Biochemist: Our target is a YbaK/aminoacyl-tRNA synthetase-associated domain-containing protein from Chloroflexota, possibly one domain of it. Proteins of this family are known for clearing wrongly charged tRNAs.
Target sequence: MNTQPPASLALSQQNIPHQVFVHEGPIHSIEQAAAERNQDVSQVIRSILFRLNEGEYAMVLIAGKKQISWRTLRQHFGMSRLTTASPEEVLEITGYPIGSVSPFGLKSPLTILADQNVFAQTAVSLGSGVSGTAIMMLTENLKKALGDIEIGNFAQV
The binder is a minibinder of 87 residues.
Starting design: SLEELVDKERVKLKPKSDIKKFISKIEKYINKVKEKDEDLYKPEKSALDDLKEYYKEFKEEITDKEDLEDFVNNFKILLIQPGPGFQ

This is the structural model for those sequences.
């Protein structure tokens, strides 16, 4: 029986402290998710997959209800357009269903960018790879676990 | 689906003049979903509330076609890649 979420397994293999939170029922909003986790909305990290020009992908981490700065992403990748990956692409590329996407335990290597507001609070939560479940961790450990990724201004202000 | 409605209606938009009509059409669609499938309605209603909040916050920054497309694409993210812990 496999009860450990994939992201938790990956973090454990890196010796990164974290906890797994399990929601009792369906989650219908980020406000609900944050409240049940005893967090501010800004502590709930969304992992959003984008499709680049030629079937290449990148993941952007963004805090809470922040919107993506599409202009910054276009500039960063040197492209005139990029698109939100479809739910089917998310599953294929990350190995995770929508609603549970995580930067950890990914099926294959993937470019990851993080908005600077991801690191503004002392603790965060993220996807685990399992619906209805989240990873809870200190932000300092998130930064360590992500390693040498680009941090920038990827949220619209 | 709501995604299909968004894709259909976005091709009709012009900067600022049609965003409120776009939002109104989305709201009418979602209200019909409420009568059929409450579990689908709740997250779509939450996304609509966020869309309305974002419009109020950023409406002055939607000045050209590219800004309008970016605004709609951000709404689409809420619909097709909802946050962690969702169904």
């Amino acid at each position: 029986m496999n009860t450990q979420p994939p992201a938790s397994l990956a973090l454990s293999q890196q010796n990164i402290p974290h906890q797994v939170f399990v929601h009792e029922g369906p989650i219908h909003s980020i406000e609900q998710a944050a409240a049940e986790r005893n967090q501010d909305v800004s502590q709930v990290i969304r992992s959003i997959l984008f499709r680049l020009n030629e079937g290449e992908y990148a993941m952007v981490l963004i805090a809470g209800k922040k919107q993506i700065s599409w202009r910054t992403l276009r500039q960063h990748f040197g492209m005139s357009r990029l698109t939100t990956a479809s739910p089917e692409e998310v599953l294929e590329i990350t190995g995770y269903p929508i609603g549970s996407v995580s930067p950890f335990g990914l099926k294959s290597p993937l470019t990851i960018l993080a908005d600077q507001n991801v690191f503004a609070q002392t603790a965060v939560s993220l996807g685990s790879g399992v619906s209805g479940t989240a990873i809870m961790m200190l932000t300092e450990n998130l930064k360590k676990a992500l390693g040498d990724i680009e941090i920038g201004n990827f949220a619209q202000v | 689906s709501l995604e299909e409605l968004v894709d259909k209606e976005r091709v009709k938009l012009k900067p600022k003049s049609d965003i409120k009509k776009f939002i109104s059409k989305i709201e009418k669609y979602i209200n019909k979903v409420k009568e059929k499938d409450e579990d689908l309605y709740k997250p779509e209603k939450s996304a609509l509330d966020d869309l309305k909040e974002y419009y109020k916050e950023f409406k002055e920054e939607i000045t050209d076609k590219e800004d309008l497309e970016d605004f709609v694409n951000n709404f689409k993210i809420l619909l097709i890649q909802p946050g962690p812990g969702f169904q």
What does the site look like?

Structural biologist: It mixes greasy and charged surface. The target's Ile45, Ile48 and Phe50 lie on strands, with Trp70, Arg71 and Arg74 on a nearby helix. Loops add His23 to Ser29, Lys65 to Ile68, Thr84 to Ser86, and Ile98 and Gly99. Everything we discuss is computed, not measured: the structures are models, and each mutation's effect comes from comparing how well a structure prediction model rates the interfaces. Whether any design really binds is unknown.

Biochemist: Start with P43A/D64N/D70S. What verdict would you give it for binding the target?

Structural biologist: Unfavourable; predicted binding goes down sharply. In the starting design, Pro43 on helix 3 packs on the target's His28, loop residue Asp64 forms a salt bridge with Arg71, and Asp70 on helix 4 packs on Trp70 and pairs with Arg74. The variant's predicted pose is too uncertain to read new contacts. Losing two acids that face arginines probably hurts, but the three mutations can't be separated.

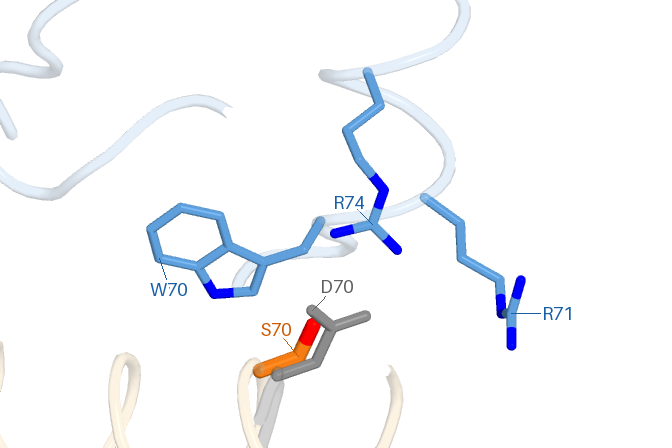
Close-up of D70S laid onto the earlier design's pose, with the old side chain gray, the new one orange and the target's Trp70, Arg71 and Arg74 blue. These views use one predicted model apiece and draw its polar contacts as dashes; the discussion ignores those that don't recur across predictions.

Biochemist: Would you expect N73F/P84Q/F86Y to help this binder engage the target?

Structural biologist: No, it is predicted to hinder engagement badly. Phe73, on helix 4, reaches the target's Phe50 and Ile68 as well as the Trp70 that Asn73 already touches. Tyr86, near the C-terminus, also gains neighbours, including Ile30 and Ala33. But Pro84 in the C-terminal loop gives up Val44, Ile45, Arg46 and Leu126, and Gln84 settles on Ser47 and Ile48 instead. A polar side chain may suit that greasy patch less well, though the added contacts elsewhere leave the size of the drop unexplained.

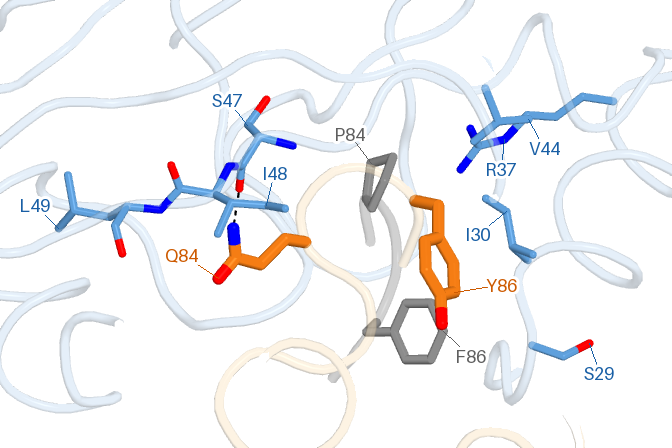
Close-up of P84Q and F86Y, with the target's Ser29, Ile30, Arg37, Val44, Ser47, Ile48 and Leu49 drawn.

Biochemist: Where does E53G/I77V/G85M stand relative to the best design so far, still the starting one?

Structural biologist: Behind it, by prediction. Glu53 on helix 3 has a salt bridge with the target's Lys65, which glycine cannot make. Ile77, on helix 4, packs on Ile48, Phe50, Ile68, Trp70 and Thr84; the smaller Val77 keeps only Ile48 and Thr84. Met85 packs on His28, but the backbone hydrogen bond from Gly85 to Gly99 goes. Lost charge pairing and lost greasy contact both plausibly contribute.

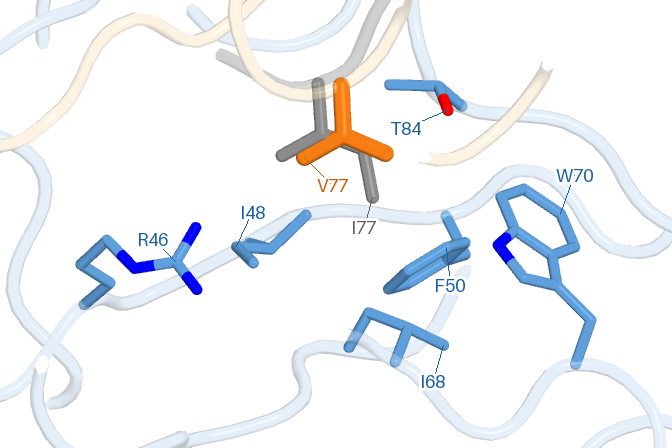
Close-up of I77V, with the target's Arg46, Ile48, Phe50, Ile68, Trp70 and Thr84 drawn.

Biochemist: Assume G83A/P84Y were introduced. Is binding to the target predicted to drop?

Structural biologist: Yes, it is predicted to drop. Residue 83 has only marginal contact either way. Pro84 loses its backbone hydrogen bond to the target's Arg37 and its packing on Val44, Ile45, Arg46 and Leu126, while Tyr84 packs on Ile98 instead. The larger ring probably doesn't fit where proline sat.

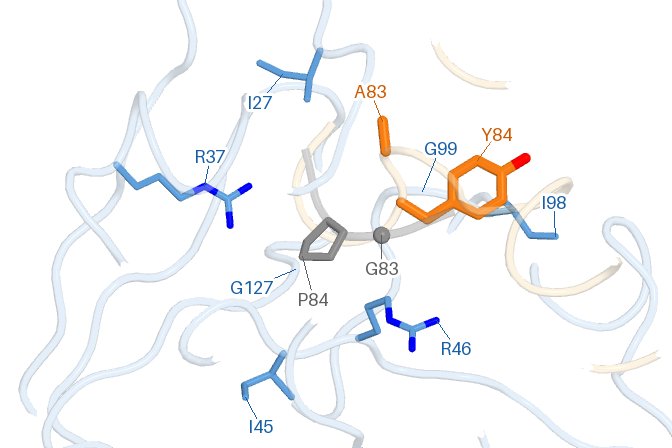
Close-up of P84Y and G83A, with the target's Ile27, Arg37, Ile45, Arg46, Ile98, Gly99 and Gly127 drawn.

Biochemist: Predict the outcome of D67Y/P82H/F86Q on complex formation.

Structural biologist: Complex formation is predicted to be disfavoured. Asp67, on helix 4, trades its salt bridge with the target's Arg71 for a hydrogen bond to Ser80 and packing on Arg81. Residue 82 moves from Ile98 to Gln67, and Gln86 makes only slight contact where Phe86 packs on Ile27, His28 and Ser29. The binder adopts a different pose, so no single swap can be blamed; losing an acid and an aromatic ring may both matter.

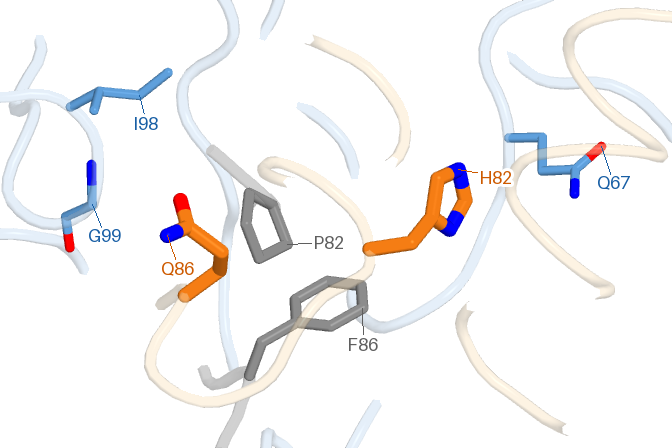
Close-up of F86Q and P82H, with the target's Gln67, Ile98 and Gly99 drawn.

Biochemist: Compared with the best design so far, has D70E/I80M/G85A improved binding?

Structural biologist: No, predicted binding has declined by a large margin. Asp70 normally meets the target's Trp70 and Arg74, Ile80 on the same helix packs on Thr84 and Pro87, and Gly85 bonds to Gly99 through its backbone. The variant's pose is too uncertain to show what replaces these. D70E even keeps the negative charge, so charge alone can't account for the result, and the contacts don't explain it.

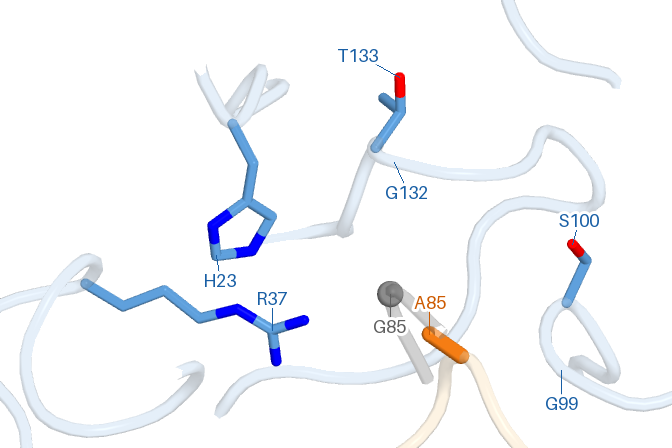
Close-up of G85A, with the target's His23, Arg37, Gly99, Ser100, Gly132 and Thr133 drawn.

Biochemist: What verdict for Q81I/P84E?

Structural biologist: Unfavourable; binding is predicted to go down a long way. Gln81, in the loop after helix 4, packs on the target's Ile48, Leu49, Thr84 and Val90, and its side chain hydrogen-bonds to the backbone of Leu49 and Ala85. Ile81 can't make those bonds and ends up on Ile27 and Ser29. Glu84 leaves proline's greasy patch for Pro26 and Ile27. The pose shifts too, so the likely cost of lost polar and greasy contacts is shared.

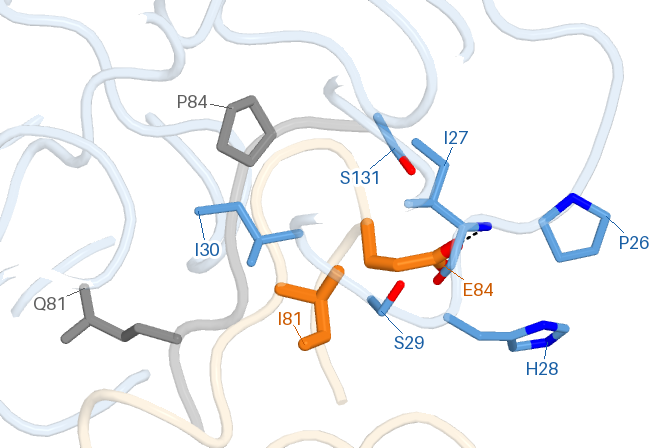
Close-up of P84E and Q81I, with the target's Pro26, Ile27, His28, Ser29, Ile30 and Ser131 drawn.

Biochemist: Would you expect I77L/I80H to help?

Structural biologist: No, it is predicted to hinder engagement strongly. Leu77 is as greasy as isoleucine, yet it keeps only the target's Ile48 and Thr84, losing Phe50, Ile68 and Trp70. His80 holds Pro87 but swaps Thr84 for Ile98. With the pose shifted, side-chain shape at 77 may matter as well as greasiness, though I80H could share the blame.

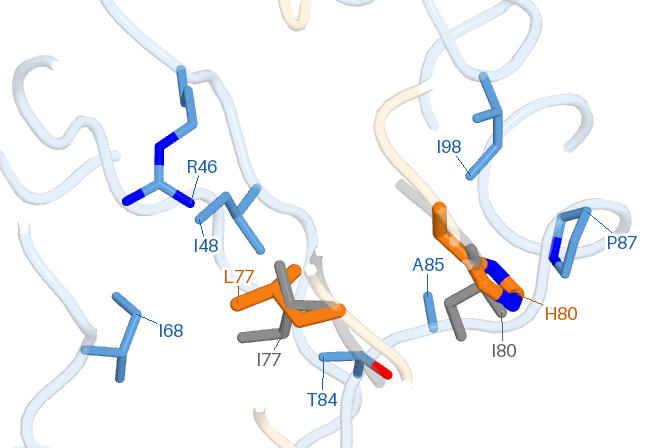
Close-up of I77L and I80H, with the target's Arg46, Ile48, Ile68, Thr84, Ala85, Pro87 and Ile98 drawn.

Biochemist: Where does P43R/E61Q stand against that same starting design?

Structural biologist: Ahead of it, by prediction, so both mutations are carried forward. Arg43 still packs on the target's His28. Glu61, on helix 3, has only marginal contact with Gln156 and Val157; Gln61 hydrogen-bonds to the Gln156 side chain and the Val157 backbone. Asp39 also gains a hydrogen bond to His28. A neutral amide plausibly suits this polar spot better than an acid, but P43R may contribute.

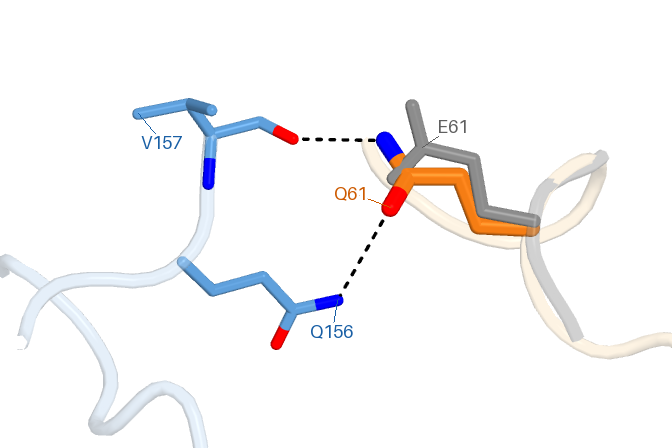
Close-up of E61Q, with the target's Gln156 and Val157 drawn.

Biochemist: Assume N74S/Q81E/G83L were added to this new best design. Is binding predicted to drop?

Structural biologist: Yes, it is predicted to drop. Asn74, on helix 4, packs on the target's Gln67 and hydrogen-bonds to the Ile68 backbone and to Trp70; the shorter Ser74 keeps only the Trp70 bond. Glu81 has no lasting contact where Gln81 has many, and Leu83 adds little. Lost polar contacts at 74 and 81 are the likely cause, in unknown shares.

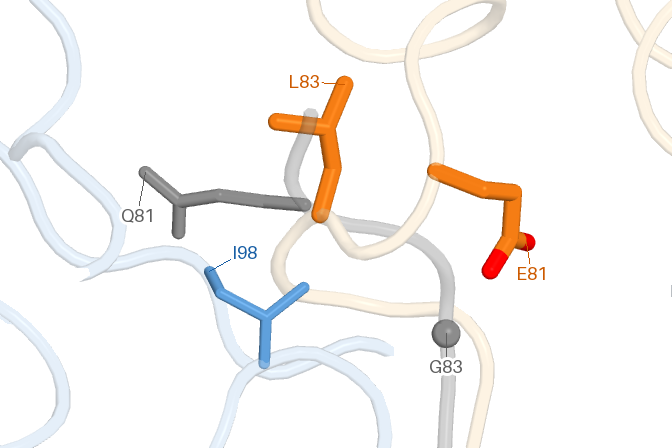
Close-up of Q81E and G83L, with the target's Ile98 drawn.

Biochemist: Predict the outcome of E66D/D70L on complex formation.

Structural biologist: Complex formation is predicted to be strongly disfavoured. Glu66, at the start of helix 4, forms salt bridges with the target's Arg71 and Arg74, and Asp70 also pairs with Arg74. The new pose is too uncertain to read. Leucine can't pair with an arginine, which probably hurts, while the effect of shortening Glu66 can't be isolated.

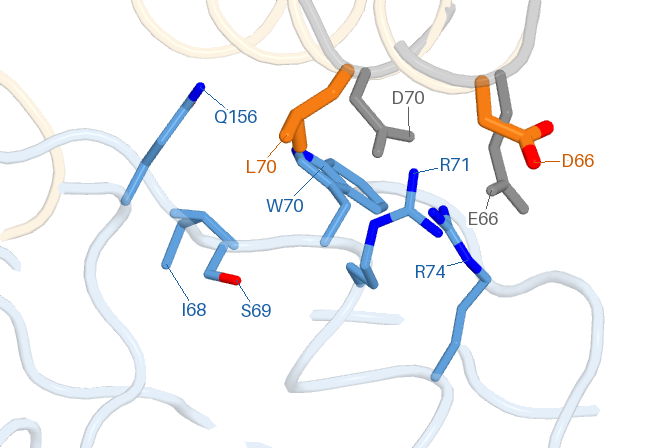
Close-up of D70L and E66D, with the target's Ile68, Ser69, Trp70, Arg71, Arg74 and Gln156 drawn.

Biochemist: Has F58L/D67Q/D70S improved binding over the best design so far?

Structural biologist: No, predicted binding has declined severely. Phe58, on helix 3, packs on the target's Gln67, Gln156 and Val157, but Leu58 only grazes Trp70. Gln67 and Ser70 both pack on Trp70, and Ser70 hydrogen-bonds to the Thr84 backbone, yet the salt bridges to Arg71 and Arg74 are gone. The pose is different, and removing two acids beside arginines is a plausible reason.

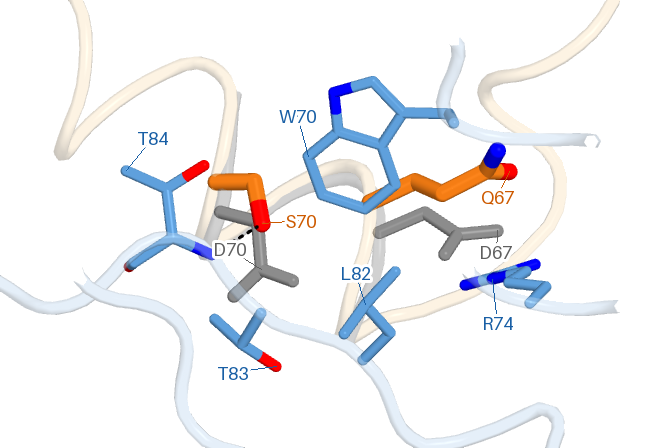
Close-up of D70S and D67Q, with the target's Trp70, Arg74, Leu82, Thr83 and Thr84 drawn.

Biochemist: And your verdict on S46N/E53Y/I77N?

Structural biologist: Unfavourable; binding is predicted to fall steeply. Ser46 on helix 3 packs on the target's Ser29, Glu53 pairs with Lys65, and Ile77 fills its greasy pocket. No reliable pose emerges for the variant. A polar Asn77 among greasy neighbours is a likely problem, as is losing the charge at 53.

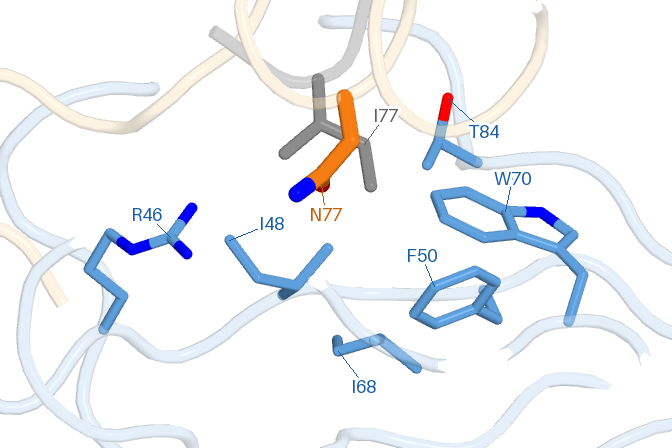
Close-up of I77N, with the target's Arg46, Ile48, Phe50, Ile68, Trp70 and Thr84 drawn.

Biochemist: Would D70Q/N73Y help the binder engage?

Structural biologist: No, it is predicted to hinder engagement greatly. Gln70 stays on the target's Trp70 and gains hydrogen bonds to the Ile68 backbone and Gln156, but loses the salt bridge with Arg74. Tyr73 still packs on Trp70. The pose shifts, and Tyr54 on helix 3 lets go of Lys65. New hydrogen bonds apparently don't make up for the lost charge pair and the shift.

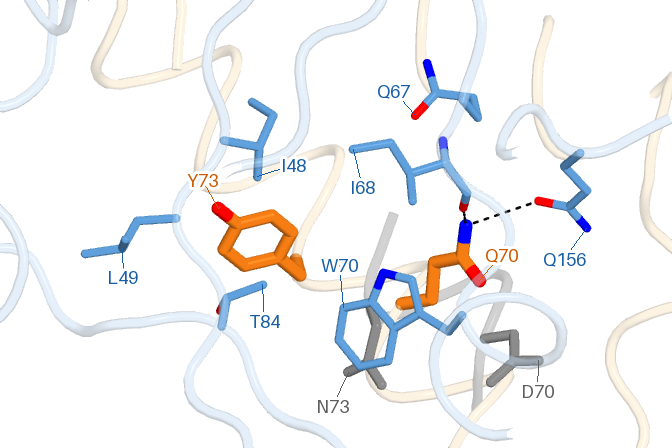
Close-up of D70Q and N73Y, with the target's Ile48, Leu49, Gln67, Ile68, Trp70, Thr84 and Gln156 drawn.

Biochemist: Where does D39E/F58L/F86H stand relative to the best design so far?

Structural biologist: About level, by prediction, so nothing is carried forward. Glu39 keeps the hydrogen bond to the target's His28 and also packs on it. Leu58 retains only Gln156, and His86 has just a slight touch on Ile27. Asp64 gains a salt bridge with Arg71. Gains and losses may roughly cancel, though the contacts can't prove it.

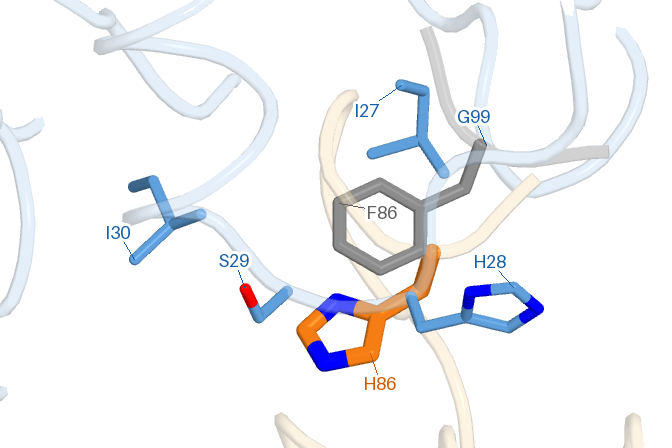
Close-up of F86H, with the target's Ile27, His28, Ser29, Ile30 and Gly99 drawn.

Biochemist: Assume Y54M/I77D were introduced. Is binding predicted to drop?

Structural biologist: Yes, it is predicted to drop. Tyr54 packs on the target's Lys65 and Gln67 and hydrogen-bonds to the Lys65 backbone; Met54 keeps only Gln67. Asp77 hydrogen-bonds to Thr84 but abandons Ile48, Phe50, Ile68 and Trp70. An acid is probably a poor match for that greasy pocket.

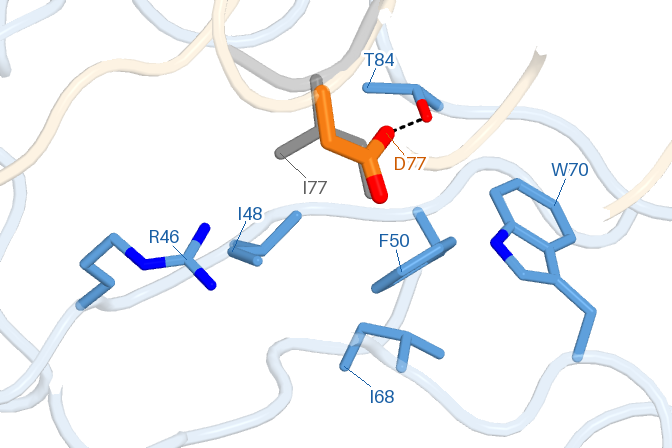
Close-up of I77D, with the target's Arg46, Ile48, Phe50, Ile68, Trp70 and Thr84 drawn.

Biochemist: Predict the outcome of K42L/N73D/G83P on complex formation.

Structural biologist: Complex formation is predicted to be favoured, and all three mutations join P43R and E61Q in the best design so far. Leu42, on helix 3, packs on the target's His28 as Lys42 does, and Asp73 stays on Trp70 as Asn73 does. Pro83 packs on Ile30, where Gly83 barely made contact. Asn74 loses its hydrogen bond to Trp70. Pro83's added greasy surface may help, but the gain can't be assigned to one mutation.

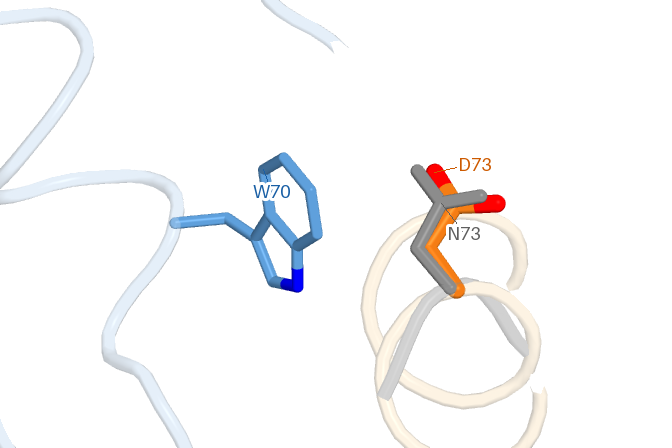
Close-up of N73D, with the target's Trp70 drawn.

Biochemist: Has Y54D/Q81M/P84Q improved binding over that design?

Structural biologist: No, predicted binding has declined. Asp54 holds the target's Gln67 but loses Lys65. Met81 packs on Arg46 and Ile48 without glutamine's hydrogen bonds to Leu49 and Ala85. Gln84 bonds to Ser131 and leaves proline's greasy neighbours. The pose shifts, and the swapped polarity at 81 and 84 is a plausible cause.

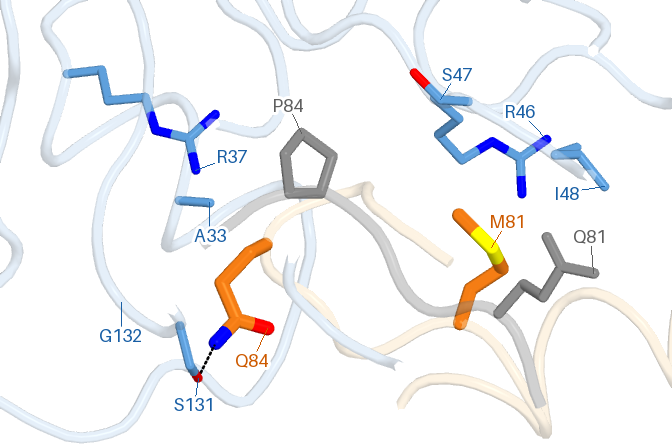
Close-up of P84Q and Q81M, with the target's Ala33, Arg37, Arg46, Ser47, Ile48, Ser131 and Gly132 drawn.

Biochemist: So which design is best overall?

Structural biologist: The one carrying K42L/P43R/E61Q/N73D/G83P. It is predicted to bind far better than the starting design.
Final design: SLEELVDKERVKLKPKSDIKKFISKIEKYINKVKEKDEDLYLREKSALDDLKEYYKEFKEQITDKEDLEDFVDNFKILLIQPPPGFQ

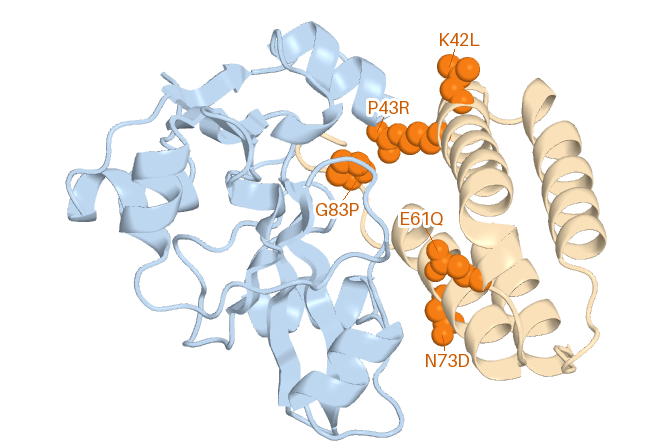
The whole final complex, with the target pale blue, the binder pale orange and the side chains that differ from the start shown as orange spheres.

Biochemist: What does this target want from a binder?

Structural biologist: The predictions favor isoleucine at 77, in the pocket formed by the target's Ile48, Phe50, Ile68, Trp70 and Thr84. Valine, leucine, asparagine and aspartate all appear in weaker variants, always with other mutations.

Facing Arg71 and Arg74, they favor keeping the acids at 64, 66, 67 and 70. Asp70 looks especially particular: serine, glutamate, leucine and glutamine all come with large predicted losses, so matching the charge isn't enough. Glu53 similarly suits Lys65.

In the C-terminal loop, keep Pro84 against its greasy patch and Gln81 for its mix of packing and hydrogen bonds. Every replacement tried at either position sits in a weaker variant. Gly85 also seems best left alone, and proline at 83 is favored over glycine, though only as part of a group.

On helix 3, keep Tyr54 by Lys65 and use glutamine at 61 to reach Gln156 and Val157. Leucine at 42 and arginine at 43 are compatible with His28. Aromatics at 58 and 86 make good contacts, but the level result with F58L and F86H together suggests some tolerance.

Above all, avoid polar groups in the greasy pocket, lost acids opposite the arginines, and counting contacts as proof: some variants gain several and are still predicted to bind worse. Since mutations came in groups, single changes would be the way to settle each share.